# Shaping a minibinder to the surface of EutM

The binder covers a patch of the ethanolamine utilization protein EutM, from Halanaerobium, formed by a helix, a neighbouring strand and nearby loops. Leucine and valine side chains give the helix a hydrophobic face, bordered by histidines and charged residues.

Target sequence: MANQSVGLIEVRGLVSAVHVVDAMVKAAGVKHLSTKKDLGGGLVTIVVEGDVGSVKAAVDAGKNSVSGRAEVFCAEIIPRPHPGLTKYLK

Starting minibinder, 90 residues: MSKKDKKEIIKLFKKIEKALKKNPFDVKRISDLLKAKEAKFDQIKSEKIGNKIIEIINFILKVRGEKPSKKDVKKLKKLIKDLIKAIKND

The starting design, which serves as the first lead, meets this surface mainly through its second and third helices. All structures and binding effects described here come from computation, and none from laboratory measurement.

## The hydrophobic face of the target helix

The first candidate combines I30->W, F41->S, K45->M and I54->F, and is predicted to diminish binding. In the starting binder, F41 and I54 both rest on target L14, while I30 and K45 only graze the surface. The altered binder cannot be placed reliably, so the contacts do not explain the loss.

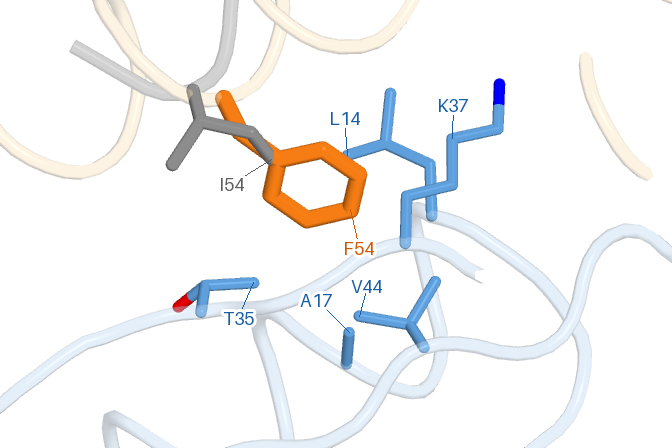
Binder I54->F near target L14, T35 and K37, with the old side chain gray, the new one orange and target residues blue. Throughout, dashed lines are the polar contacts of just the one model drawn; only those that persist from model to model count as bonds in the text.

With S31->A and L34->M, predicted affinity increases. Binder position 31 trades a hydrogen bond to target H19 for packing against V18 and H19. Where leucine touches only target L14, the flexible methionine also reaches V15 and V18. The binder shifts, moving its F41 from target L14 to V15. Broader nonpolar coverage plausibly explains the gain, and this candidate becomes the current lead.

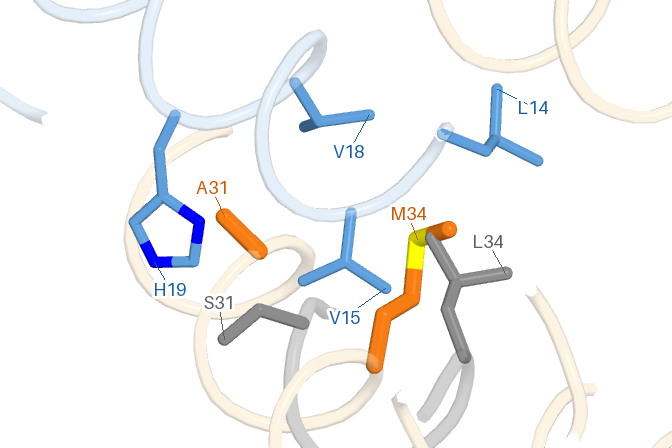
Binder S31->A and L34->M beside target L14, V15, V18 and H19.

Pairing V27->N with A31->H brings a large predicted loss. In the current lead, V27 lies against target D22, and A31 against target V18 and H19. No dependable bound arrangement emerges for the candidate, so crowding by the bulkier histidine remains a conjecture.

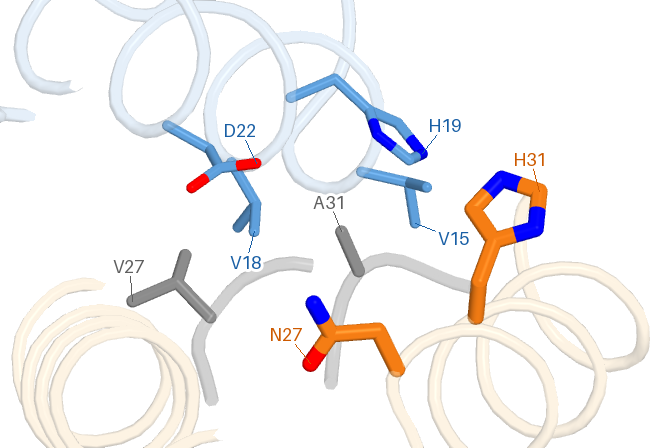
Binder V27->N and A31->H near target V18, H19 and D22.

## The charged borders

G50->E, in the third helix, is predicted to boost binding. Glycine scarcely reaches target K37, whereas glutamate forms a salt bridge with it and packs against both K37 and L14. The new side chain appears to fill a vacant spot with a complementary charge, and it is carried forward.

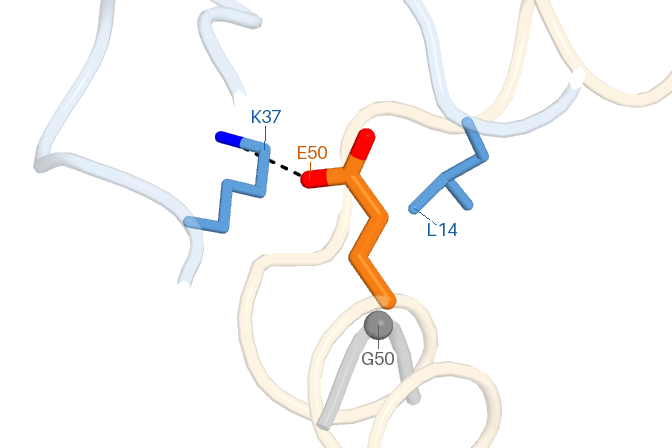
Binder G50->E beside target L14 and K37.

A candidate carrying K35->R and A39->K scores above the current lead. Binder R35 keeps the contact with target H19, gives up V15 and packs against R69, although both arginines are positive. Binder A31 gains a backbone hydrogen bond to target H19, binder N58 loses its bond to target T35, and position 39 makes no lasting contact either way. These mixed effects offer no clear explanation, but both changes are kept.

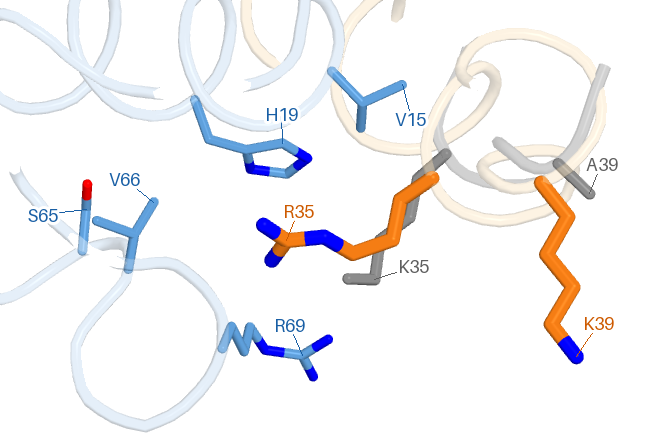
Binder K35->R and A39->K with target V15, H19 and R69.

The modelled interaction gets much weaker with R35->P and E38->Q. Proline loses the packing on target H19 and R69, while glutamine stays on target V15 and adds G13. Proline lacks the backbone hydrogen-bond donor a helix needs and may distort the second helix, though its effect is not isolated.

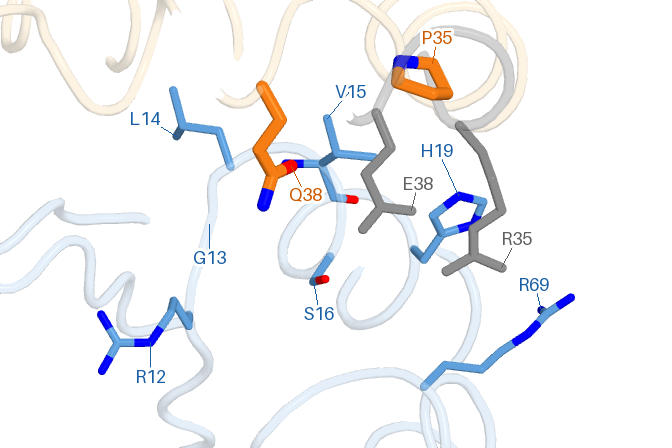
Binder R35->P and E38->Q near target G13, V15, H19 and R69.

## The two ends of the target helix

F41->I leaves predicted affinity about the same. Phenylalanine touches target V15, and isoleucine touches both L14 and V15. Either hydrophobic side chain seems adequate here, and the current lead retains F41.

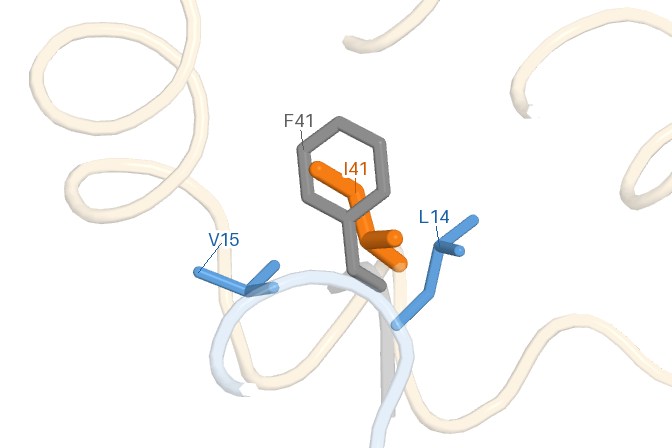
Binder F41->I beside target L14 and V15.

Together, K28->H and L61->Y produce a predicted loss. Histidine hydrogen-bonds to target D22 and K26, which lysine only brushes. Tyrosine preserves the packing on target V21, V25 and H32 and also bonds to D22. However, binder D26 loses its salt bridge to target K26, and binder V27 leaves target D22. The new bonds may not repay these losses and the cost of removing water from polar groups.

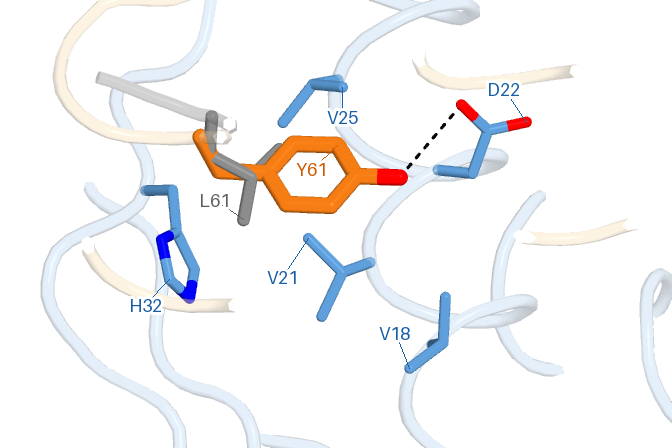
Binder L61->Y among target V21, D22, V25 and H32.

## Around target V15 and V18

Predicted affinity decreases sharply with M34->N and F41->W. In the current lead, M34 spans target L14, V15 and V18, and F41 rests on target V15. A short polar amide probably suits this patch poorly, and tryptophan may be too large, but without a trustworthy model of the complex neither idea can be checked.

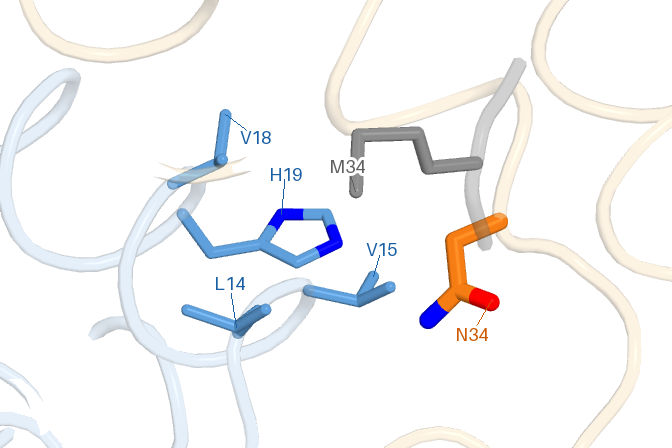
Binder M34->N near target L14, V15 and V18.

The reversion A31->S scores below the current lead. Serine still touches target V18 but loses the packing and backbone hydrogen bond to H19. This single change shows that alanine contributes in its own right, probably because a methyl group suits the site better than a polar hydroxyl.

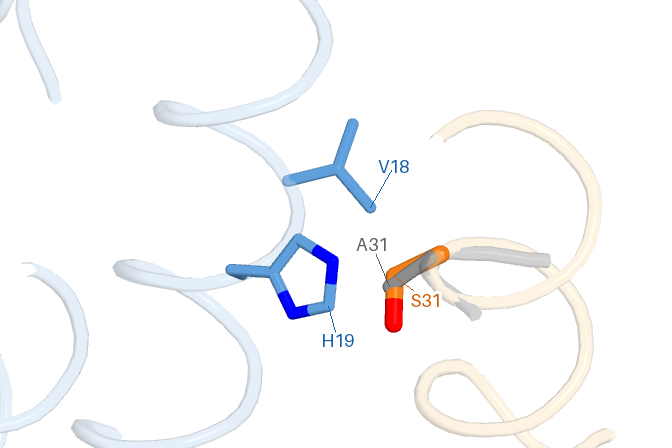
Binder A31->S beside target V18 and H19.

E38->Y is predicted to diminish binding. Both side chains lie against target V15, so packing does not explain the result. One possibility is that the negative charge is useful near target R69.

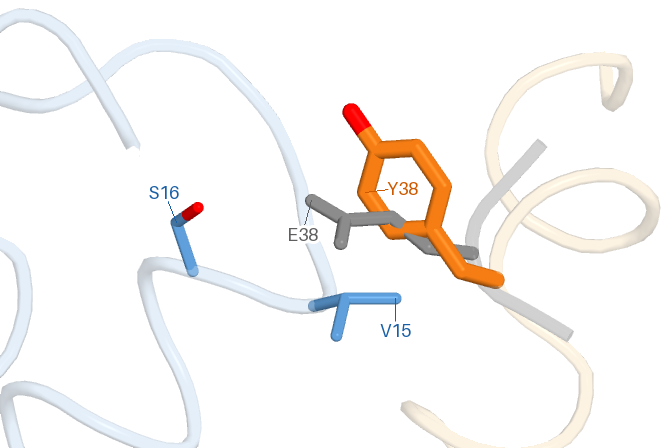
Binder E38->Y with target V15 and S16.

## The outer edges of the site

With D32->Q, E38->N, E47->D and I57->T, the modelled interaction gets weaker. Binder D47 replaces a glancing contact on target L39 with a salt bridge to K37 and a hydrogen bond to the G40 backbone. The other three positions keep their contacts. Removing the charge at binder position 38, or setting polar threonine against target V18, may outweigh the new bonds.

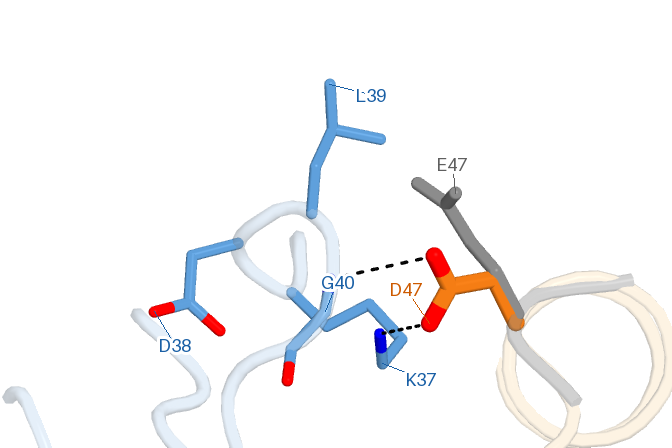
Binder E47->D near target K37, L39 and G40.

The combination of K28->E and L61->A scores about level with the current lead and is not adopted. Glutamate forms a salt bridge to target K26 as binder D26 loses its own, and adds a backbone hydrogen bond to target D22. Alanine keeps target H32 but no longer reaches V21 or V25. A polar gain and a packing loss may be cancelling out.

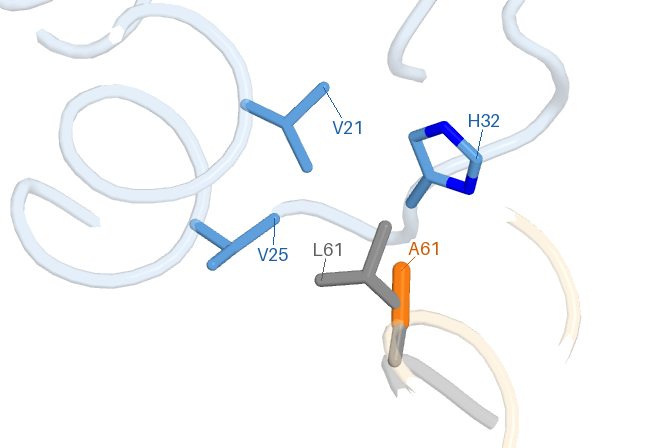
Binder L61->A beside target V21, V25 and H32.

Combining K28->E, I30->L, F41->I and E47->D yields a predicted gain. Binder E28 again pairs with target K26, this time with the binder's L61 intact, and D47 pairs with target K37. Binder L30 reaches target V18, where isoleucine has no stable contact, and I41 picks up target L14 as binder M34 leaves it. Salt bridges at both edges and added central packing may all contribute, but no single change can be credited. All four enter the current lead.

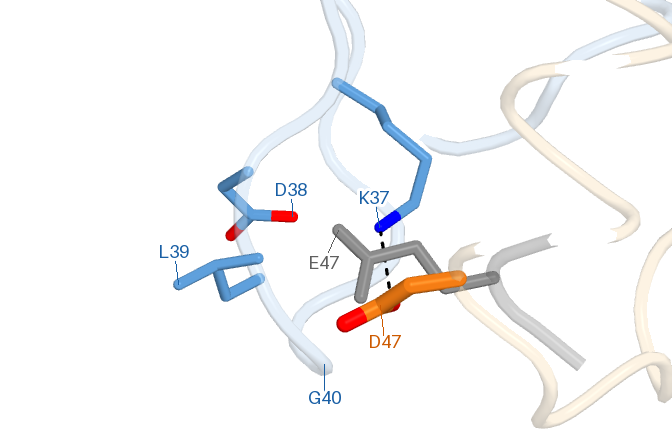
Binder E47->D with target K37, D38, L39 and G40.

## Beside target K37 and H19

E50->G with I53->L causes a large predicted loss. Glycine gives up the salt bridge to target K37 and nearly all contact with K37 and L14, while binder position 53 stays on target L14. Given the earlier benefit of G50->E alone, the missing glutamate is the likelier cause.

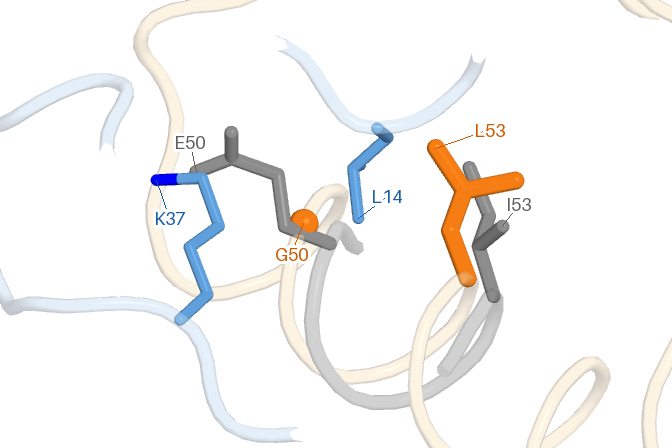
Binder E50->G and I53->L beside target L14 and K37.

A candidate with A31->V and D47->E scores far below the current lead. Valine touches target V18 and H19, as alanine does, but glutamate loses the salt bridge to target K37. Binder E28 also loses its backbone bond to target D22, and binder E50 slips off target L14. The branched valine may push the surfaces apart, although the two changes cannot be separated.

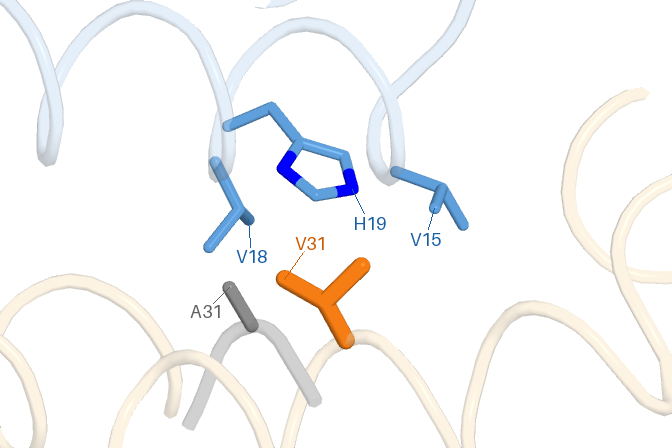
Binder A31->V near target V15, V18 and H19.

## The interface as a whole

The best design carries K28->E, I30->L, S31->A, L34->M, K35->R, A39->K, F41->I, E47->D and G50->E. It scores far above the starting design, and its interface is predicted with confidence.

Final sequence: MSKKDKKEIIKLFKKIEKALKKNPFDVERLADLMRAKEKKIDQIKSDKIENKIIEIINFILKVRGEKPSKKDVKKLKKLIKDLIKAIKND

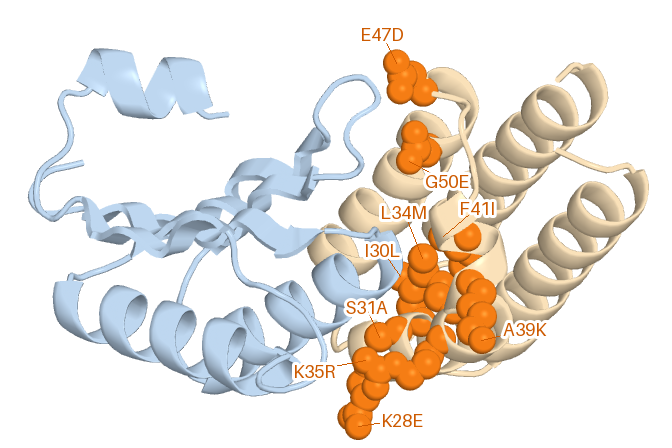
The final complex, with the target pale blue, the binder pale orange and side chains that differ from the start as orange spheres.

The predictions favor a nonpolar centre over target L14, V15 and V18, supplied by binder L30, M34, I41, I53, I54 and I57, with phenylalanine doing about as well at 41. Binder position 31 appears to need a small nonpolar side chain, as alanine beats serine directly. Binder L61 extends the packing to target V21, V25 and H32.

Around this centre, the predictions favor acidic residues facing the target's basic ones. Binder E50 against target K37 has the clearest support. Binder E38, which pairs with target R69 in the final model, is preferred to tyrosine. Binder D47 near target K37, binder E28 near target K26 and binder R35 on target H19 are supported only in combination with other changes.

The less favored candidates suggest avoiding bulk at binder position 31, polar residues at 34 and 57, proline within the second helix, and loss of the acids at 38 and 50, though much of this evidence comes from grouped changes. Extra hydrogen bonds alone do not ensure a predicted gain.